Substitutions in an Antibody Fv Against a PE Domain-Containing Protein

The target was a PE domain-containing protein from Acidobacteriaceae, or possibly one domain of it.

Target sequence: MSREINITVGSDTAATQLRQDFDELIARVNGDMMFQSIQADDPVSVEAAVTNAERSIDAHLREFTENGALQSLAGEIKQQFRESIEAQAKAAAQYAR

Starting Fv, with VH and VL each numbered sequentially: VH: EVKLVESGGGLVKPGGSLKLSCAASGFSISISIMSWVRQTADKRLEWVASINAFGMTLYSGSVKGRFTISRDIARNILYLQMSSLRSEDTAMYYCARVDVETKGFGHWGQGTLVTVSS VL: DVVVTQTPLSLPVSLGDQASISCRSSEVLVDSDGNTRLEWYLQKPGQSPKLLIYKVSNRFPGVPDRFSGSGSGTDFTLKISRVEAEDLGVYYCFDVRGNTFKFGGGTKLEIK

Modelled complex:
């Protein structure tokens, strides 16, 4: 879905947990967004999708409060979702014509 | 007229890989929610994966980490890349378009058969 | 984790009979908008599945009014008031509530 974020931590256990929590966060956000009515060729709809993704990220990050590394990635995760949503919408509008 | 045509099924050994295609016509997959659903020999149906207009993906637990749903929006083709195949992945694989109002599978292809056997 | 169970597995009938198929979910799942998105599909021999009922009780366009759905919570029913030959096949319920995407095991409607 979004651009892959490189994860580097100081131990195998910490790296494994961060990867698992990151993957779970992404799956939960994707689940929230999967079936919304979205018009990819409508800029208002695209910005609403970005806003909804950001809200979903914030909501689900509360489920990982003990993972400080994941919490510190919140801004980067939101930026990757925005960039991916905008890029996919631009591509979709070109081919939907 | 909406039309979905699956291809790429065949016989493959356990541990192998296979890529399925679904050629769509009568609508653009770039603005659609598309899914793969499979049916085993005992006639059970299982949702496999979905992809939406923004490229967000969701997978069933049975295939997560082994299968990848993707699309080529320029050619209007949906894909399912299958890896680390197991005998329980043997099924008829259907491509389906999700109906926005019902969130159900409103259009289905005819399926392509995948057999995972030694 | 959600389990969707259909009964019976096979339902032999005579043409003109009423048929009733049960679907049970292991959890009560309601979407954030308060809707229960429980669906019914029919797969006729040699065909792909087709949507019959959505949101528990709404018939998909073109579905005859002899098909009706009902239920709430964890228990749902599909009824066919007068079975016709074109109704034969396998019926599936499908739980699409929230992040649940589970089919029931199917019910084969067949001539006795």
């Amino acid at each position: 879905m979004s651009r892959e974020i490189n994860i580097t931590v100081g131990s195998d256990t910490a790296a494994t947990q961060l990867r698992q929590d990151f993957d779970e966060l992404i799956a939960r956000v994707n689940g929230d967004m999967m079936f919304q009515s979205i018009q990819a060729d409508d800029p208002v709809s695209v910005e609403a999708a970005v806003t909804n993704a950001e809200r979903s990220i914030d909501a689900h990050l509360r489920e990982f409060t003990e993972n400080g590394a994941l919490q510190s990635l919140a801004g980067e995760i939101k930026q990757q979702f925005r960039e991916s949503i905008e890029a996919q919408a631009k591509a979709a509008a070109q081919y939907a014509r | 007229e909406v039309k979905l045509v699956e291809s790429g099924g065949g016989l493959v050994k356990p541990g192998g890989s296979l890529k399925l295609s679904c050629a769509a016509s009568g609508f653009s997959i770039s603005i659609s929610i598309m899914s793969w659903v499979r049916q085993t020999a005992d006639k059970r149906l299982e949702w496999v994966a979905s992809i939406n207009a923004f490229g967000m993906t969701l997978y069933s637990g049975s295939v997560k980490g082994r299968f990848t749903i993707s699309r080529d929006i320029a050619r209007n083709i949906l894909y399912l890349q299958m890896s680390s195949l197991r005998s329980e992945d043997t099924a008829m694989y259907y491509c389906a378009r999700v109906d926005v109002e019902t969130k159900g599978f409103g259009h289905w292809g005819q399926g392509t058969l995948v057999t995972v056997s030694s | 984790d959600v389990v969707v169970t259909q009964t019976p597995l096979s339902l032999p009938v005579s043409l003109g009979d009423q048929a009733s198929i049960s679907c049970r979910s292991s959890e009560v799942l309601v979407d954030s908008d308060g809707n229960t998105r429980l669906e019914w599909y029919l797969q006729k021999p040699g065909q792909s599945p087709k949507l019959l009922i959505y949101k528990v009780s709404n018939r998909f366009p073109g579905v005859p009014d002899r098909f009706s759905g009902s239920g709430s919570g964890t228990d749902f029913t599909l009824k066919i008031s007068r079975v016709e030959a074109e109704d034969l096949g396998v019926y599936y319920c499908f739980d699409v509530r929230g992040n649940t995407f589970k089919f029931g095991g199917g019910t084969k409607l067949e001539i006795k």

None of these binders was made or assayed, so every structure and effect on binding is a prediction.

Step 1. The substitution VH L58P replaced a CDR-H2 leucine that rested against Gly31, in a helix of the target. The result was a large predicted loss, and the starting design remained the parent. The variant could not be placed reliably on the target. Proline restricts the backbone and lacks an amide hydrogen, so it may have distorted the segment where neighboring VH Thr57 made a backbone hydrogen bond to target Asn30.

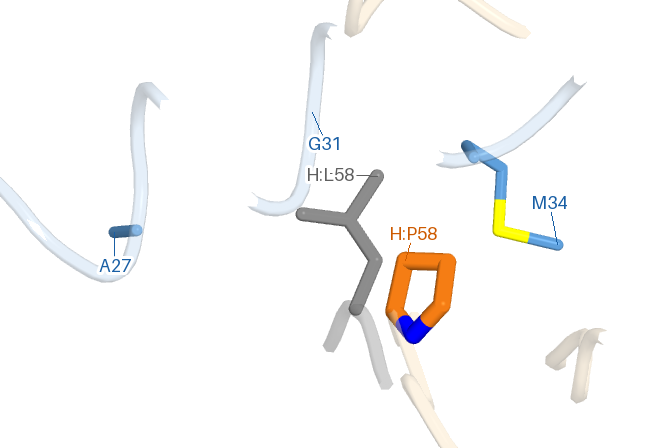
VH L58P, with the old side chain in gray, the new one in orange, and target Ala27, Gly31 and Met34 in blue. Only one of the repeated predictions is pictured each time, with dashes for its possible hydrogen bonds; some don't hold up in repeat predictions, and the text doesn't count them.

Step 2. In CDR-H3, VH K103R exchanged a lysine that lay against Phe35, a loop residue of the target. By the model, the variant was more likely to bind, and it became the parent. Arginine touched the same phenylalanine and kept the positive charge. Its flat guanidinium group may have suited the aromatic ring better than the compact amino group of lysine.

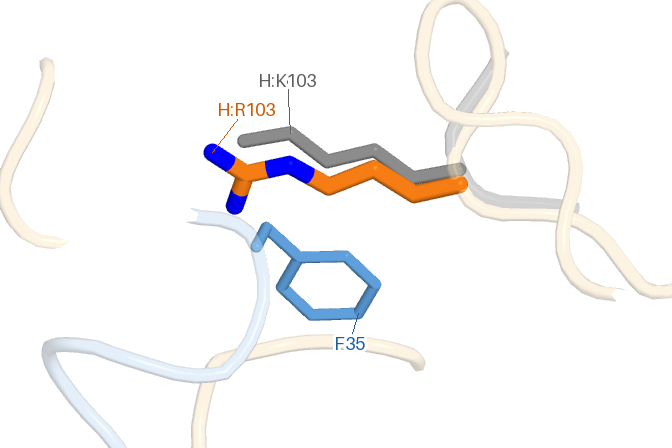
VH K103R beside target Phe35.

Step 3. VH R103Q put a shorter, neutral side chain in place of the arginine that met target Phe35. This brought a predicted loss, so arginine stayed. Glutamine only grazed the ring, and VH Phe54 also lost its contact with target Gln36. Position 103 probably needed more reach, a positive charge, or both.

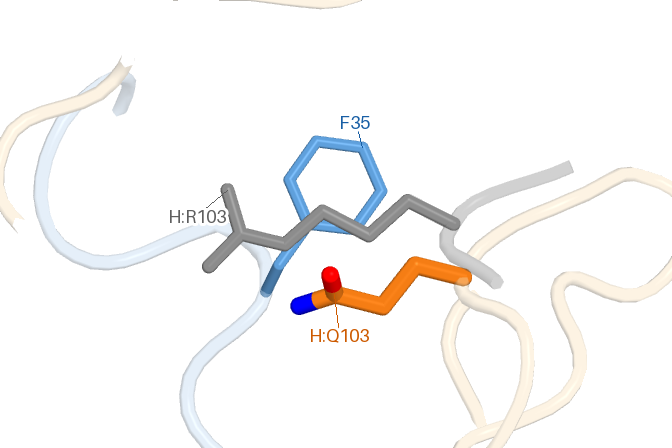
VH R103Q beside target Phe35.

Step 4. VH M56F and VH V98P were made together. Met56, in CDR-H2, had touched target Met1, Asn30, Met33, Phe81 and Ile85, while Val98, in CDR-H3, had touched target Phe35. The pair gave a predicted loss and was dropped. Phe56 traded target Met1 for Ser84, Pro98 scarcely reached Phe35, and several other VH contacts rearranged. Looser packing around Phe35 or the rigid new ring could have been responsible.

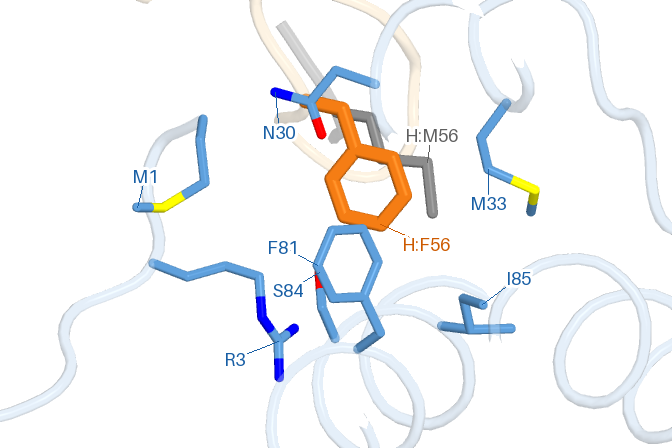
VH M56F among target Met1, Arg3, Asn30, Met33, Phe81, Ser84 and Ile85.

Step 5. Two CDR-H2 residues changed in VH N52E and VH G55Q. Asn52 had lain against target Met34 and hydrogen-bonded to the backbone of Met33 and Met34, whereas Gly55 had only brushed target Met1 and Gln88. The model judged the variant far less likely to bind, and the parent was retained. No dependable complex emerged. Glutamate cannot donate side-chain hydrogen bonds as asparagine does, and glycine permits turns that other residues strain, so either substitution might have disrupted the loop.

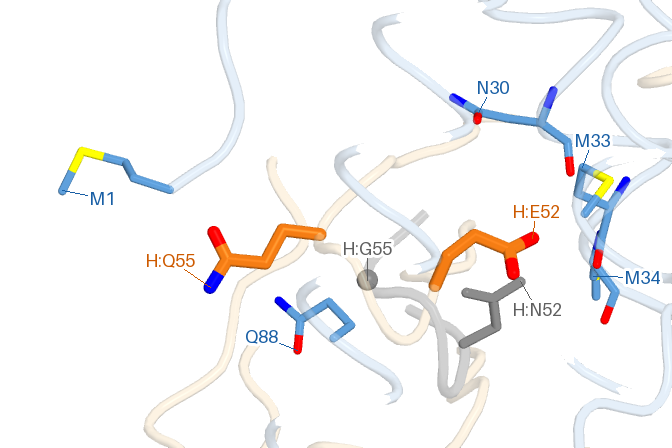
VH N52E and G55Q with target Met1, Asn30, Met33, Met34 and Gln88.

Step 6. This step combined VH I51L, at a CDR-H2 residue in marginal contact with target Met34, and VH R103W, at the arginine beside target Phe35. A predicted loss followed, and neither was kept. Leu51 remained marginal and Trp103 still met Phe35, while VH Ile31 gained target Ile38 and VL Val96 gained Phe35. These contacts did not explain the loss, although removal of the cation beside the ring would fit both this result and step 3.

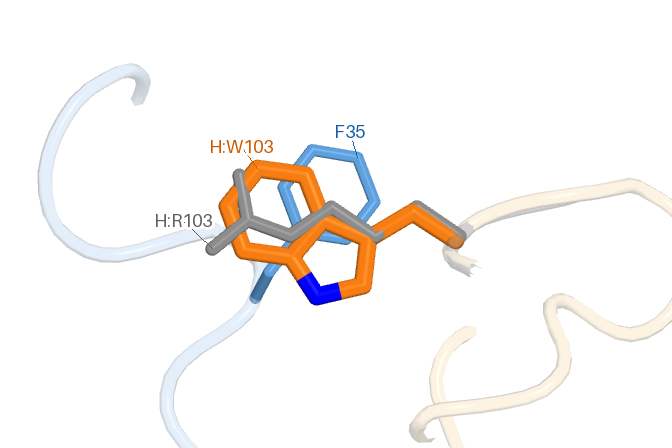
VH R103W beside target Phe35.

Step 7. VH I33T was paired with VH I51V. Ile33, in CDR-H1, had sat against target Met34 and Phe35, and Ile51 had skimmed Met34. The outcome was a large predicted loss, leaving the parent unchanged. Thr33 kept Met34 and hydrogen-bonded to its backbone but no longer reached Phe35, while Val51 stayed peripheral. Elsewhere, VH Phe105 and VL Val96 met Phe35, and VH Leu58 left target Gly31, among other shifts. A polar hydroxyl may have been unsuitable beside two hydrophobic side chains, though I51V could also have contributed.

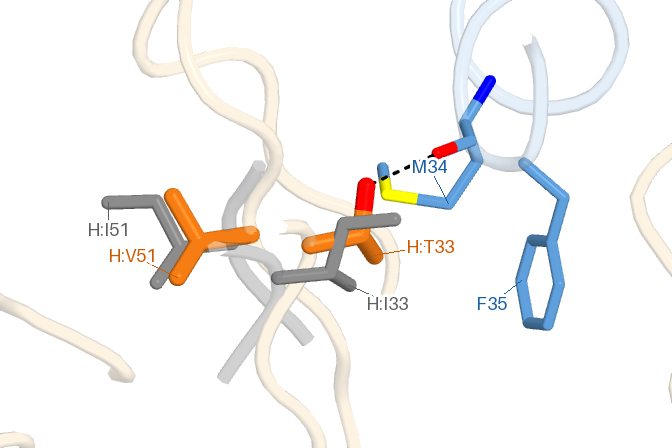
VH I33T and I51V with target Met34 and Phe35.

Step 8. VH M56F was made alone, replacing the methionine that touched target Met1, Asn30, Met33, Phe81 and Ile85. The variant was less likely to bind, by the model, and was set aside. Phenylalanine kept all those partners, but VH Val98 lost target Phe35. In this parent, a rigid ring in place of a flexible chain may have disturbed packing elsewhere in the interface.

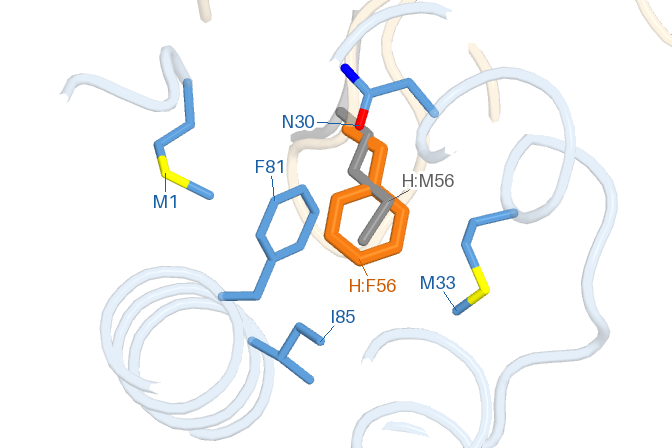
VH M56F among target Met1, Asn30, Met33, Phe81 and Ile85.

Step 9. VH F54W and VH V98Y enlarged two side chains. Phe54, in CDR-H2, had nestled among target Gln36, Ile38, Ala49 and Ile85, and Val98 had touched target Phe35. Together they produced a predicted loss and were discarded. Both new residues kept the old partners, Trp54 added a hydrogen bond to the Gln36 backbone, and VH Ile31 and VL Val96 gained contacts. Nothing in these additions accounted for the result, though one of the larger rings may have fitted with strain.

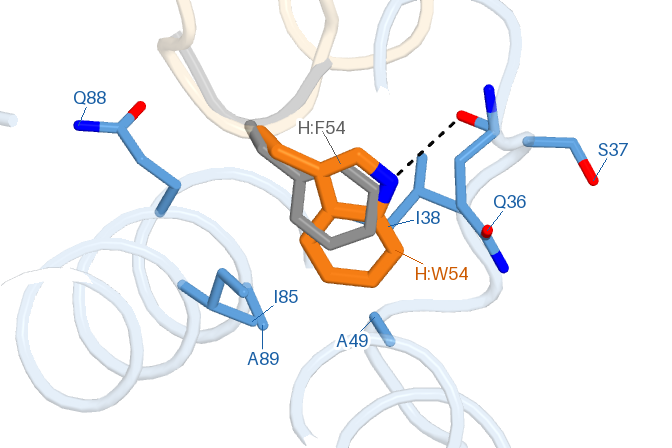
VH F54W among target Gln36, Ser37, Ile38, Ala49, Ile85, Gln88 and Ala89.

Step 10. VH F54H altered the same phenylalanine, while VL G98Q replaced a CDR-L3 glycine that lightly touched target Gly31 and Phe35. The predicted loss was large, and the parent stood. His54 held target Gln36, Ile38 and Ile85 but lost Ala49. VL Gln98 met target Gly31 and Asp32, hydrogen-bonding to the latter. Placing a polar imidazole against two isoleucines was a plausible cost, but it could not be separated from the effect of the VL substitution.

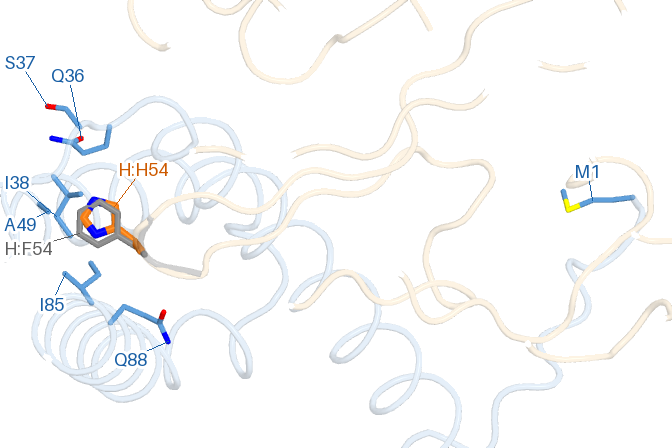
VH F54H among target Met1, Gln36, Ser37, Ile38, Ala49, Ile85 and Gln88.

Step 11. VH F54I put a branched aliphatic side chain where the ring had touched target Gln36, Ile38, Ala49 and Ile85. By the model, this made the Fv less likely to bind, so phenylalanine was retained. Ile54 reached only the two target isoleucines. Hydrophobicity alone was apparently insufficient, and the site seemed to favor the length and flat face of the phenyl ring.

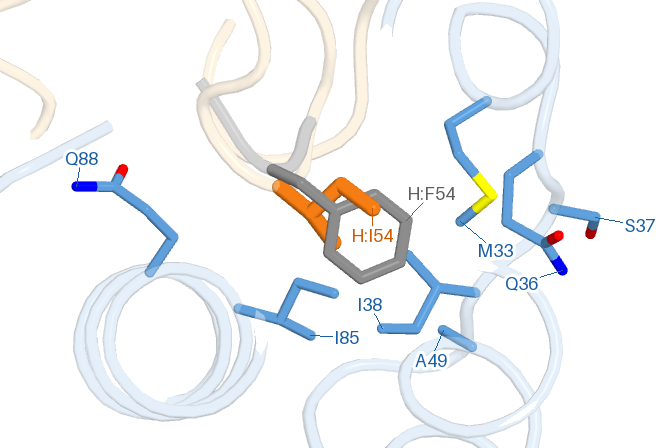
VH F54I among target Met33, Gln36, Ser37, Ile38, Ala49, Ile85 and Gln88.

Step 12. VH F54N and VH V98S introduced small polar residues where Phe54 had covered the target patch around Ile38 and Ile85 and Val98 had met target Phe35. The pair was rejected after a large predicted loss. Asn54 kept only Ile38, Ser98 had no stable partner, and the Fv shifted on the target. VH Met56 left target Phe81 and Ile85, and VL Asp31 came near the like charge of target Asp32. Removing hydrophobic support at two sites probably let the interface slip.

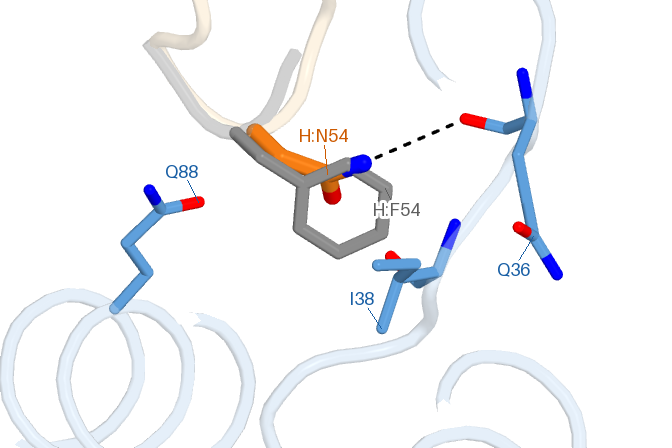
VH F54N with target Gln36, Ile38 and Gln88, the old binder superimposed on the new pose.

Step 13. VH G104S added a small side chain at a CDR-H3 position with no persistent target contact. Predicted binding was essentially unchanged, and the parent kept its glycine. Serine found no lasting partner either, which suggested that the loop had room for it but nothing to gain from it.

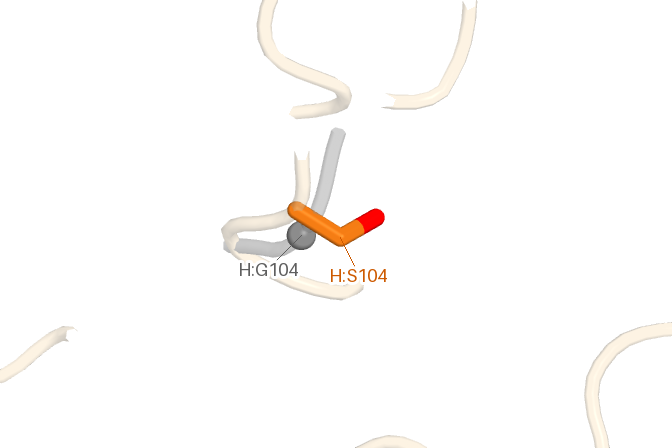
VH G104S, with no target residue near enough to be drawn.

Step 14. VH A53Q was combined with VL F101W. Ala53, in CDR-H2, had only grazed target Ile38 and Gln88, while Phe101, in CDR-L3, had leaned on target Phe35. The pair yielded a predicted gain, and both passed into the parent. Gln53 hydrogen-bonded to the backbone of target Gln36, and Trp101 covered Met34 as well as Phe35. Some contacts lapsed, including VH Ser50 with target Met34 and VH Phe54 with target Ala49. The new hydrogen bond, the broader ring, or both presumably outweighed these losses.

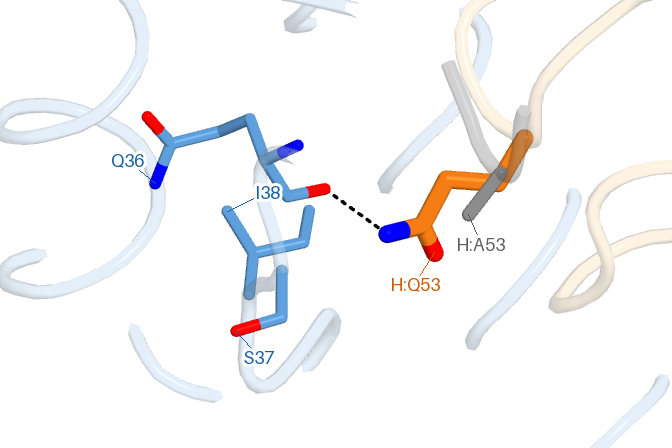
VH A53Q beside target Gln36, Ser37 and Ile38.

Step 15. VH L58S shortened a leucine that, in this parent, touched target Asn30, Gly31 and Met34. The model rated the variant about as likely to bind as before, and leucine stayed. Serine only brushed those residues, but VH Ser50 regained Met34 and VH Lys64 formed a salt bridge with target Glu24, perhaps in compensation. This tolerance suggested that the loss in step 1 owed more to introducing proline than to removing leucine.

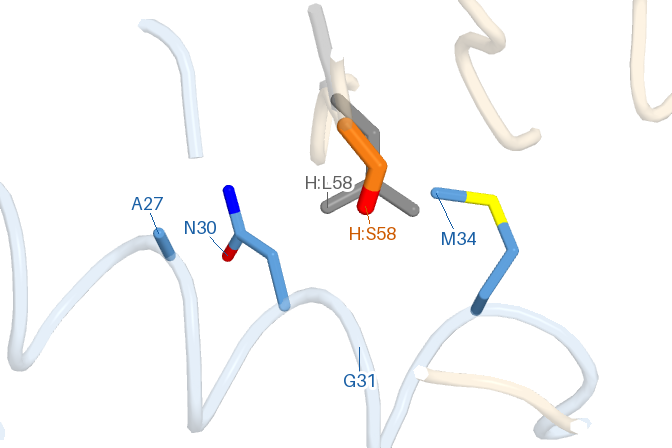
VH L58S with target Ala27, Asn30, Gly31 and Met34.

Step 16. VH S30W and VH N52Y brought in two aromatic residues. Ser30, in CDR-H1, had faint contact with target Tyr95, and Asn52 still hydrogen-bonded to the backbone of target Met33 and Met34. The variant was far less likely to bind, by the model, and was not carried forward. Its position on the target was too uncertain to assign contacts. As in step 5, losing the Asn52 bonds was a likely cause, although each time a second substitution clouded the inference.

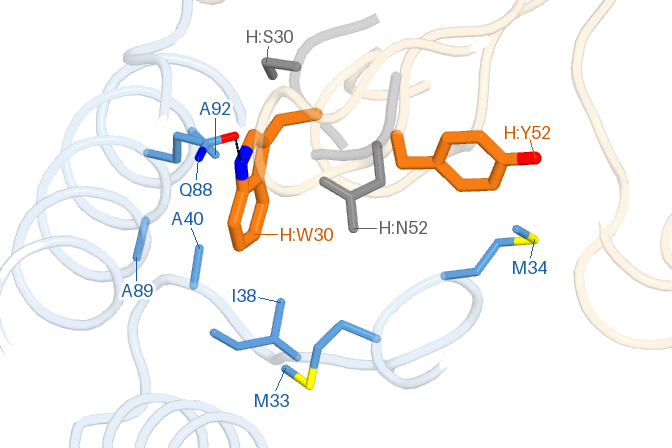
VH S30W and N52Y with target Met33, Met34, Ile38, Ala40, Gln88, Ala89 and Ala92.

Step 17. VH F54Y added a hydroxyl to the ring that now touched target Gln36, Ile38, Ile85 and Gln88. It led to a predicted loss, and the parent was unchanged. Tyr54 hydrogen-bonded to the Ile38 backbone and stayed against Ile38 and Gln88, but gave up Gln36 and Ile85. Satisfying the hydroxyl may have drawn the ring away from more valuable packing.

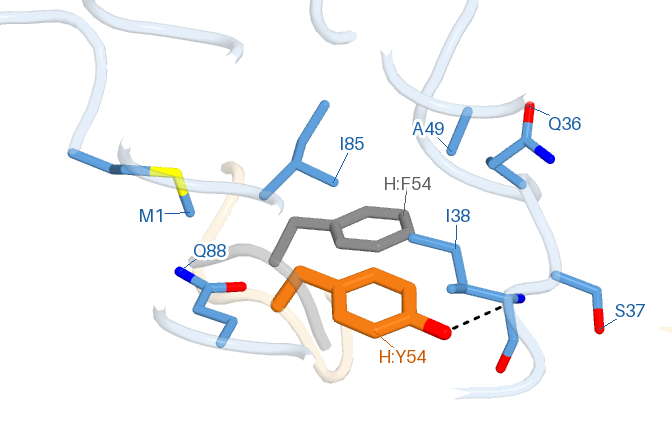
VH F54Y among target Met1, Gln36, Ser37, Ile38, Ala49, Ile85 and Gln88.

Step 18. VH I33V accompanied VH M56F. Ile33 had touched target Met34 and Phe35, and Met56 had touched target Asn30, Met33, Phe81 and Ile85. The result was a predicted gain, and both were kept. Val33 preserved both contacts, while Phe56 added target Met1 and Ser84 to the methionine's partners. Because M56F alone had been unfavorable in step 8, its effect may have depended on the smaller Val33 or on the substitutions from step 14. Alternatively, I33V, which was never tried alone, may have supplied the gain.

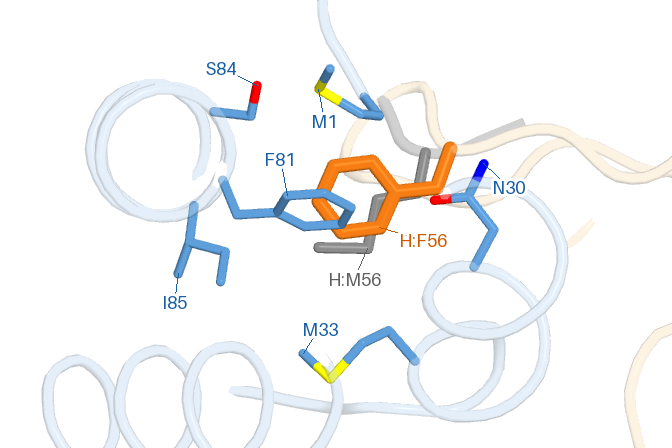
VH M56F among target Met1, Asn30, Met33, Phe81, Ser84 and Ile85.

The best design overall carried VH I33V, A53Q, M56F and K103R together with VL F101W. It showed a large predicted gain over the starting Fv, and its interface was modelled with confidence.

Final sequence: VH: EVKLVESGGGLVKPGGSLKLSCAASGFSISISVMSWVRQTADKRLEWVASINQFGFTLYSGSVKGRFTISRDIARNILYLQMSSLRSEDTAMYYCARVDVETRGFGHWGQGTLVTVSS VL: DVVVTQTPLSLPVSLGDQASISCRSSEVLVDSDGNTRLEWYLQKPGQSPKLLIYKVSNRFPGVPDRFSGSGSGTDFTLKISRVEAEDLGVYYCFDVRGNTWKFGGGTKLEIK

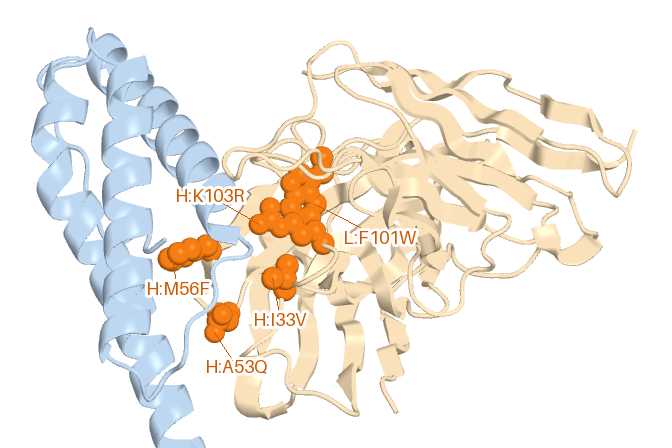
The whole final complex, with the target in pale blue, the binder in pale orange, and side chains that differ from the start as orange spheres.

The predictions favored a binder that surrounded target Met34 and Phe35 with hydrophobic side chains and a cation. In the best design these were small aliphatic residues at VH 33 and 98, tryptophan at VL 101, and arginine at VH 103. CDR-H2 carried much of the remaining interface. Phenylalanine at VH 54, against target Ile38 and Ile85, was preferred to every replacement tried. VH 56 covered target Met33, Phe81 and Ile85 with a large nonpolar side chain, although phenylalanine there was favored only alongside other substitutions. The amides of VH Asn52 and Gln53 supplied hydrogen bonds to the target backbone at Met33, Met34 and Gln36.

The predictions disfavored proline at VH 58, glutamine at VH 103, and isoleucine or tyrosine at VH 54. On the weaker evidence of paired substitutions, they also argued against replacing VH Asn52 or placing small polar residues at VH 33, 54 or 98. Extra contacts and hydrogen bonds did not by themselves ensure a predicted gain, and the favored designs all preserved the hydrophobic packing around target Phe35, Ile38 and Ile85.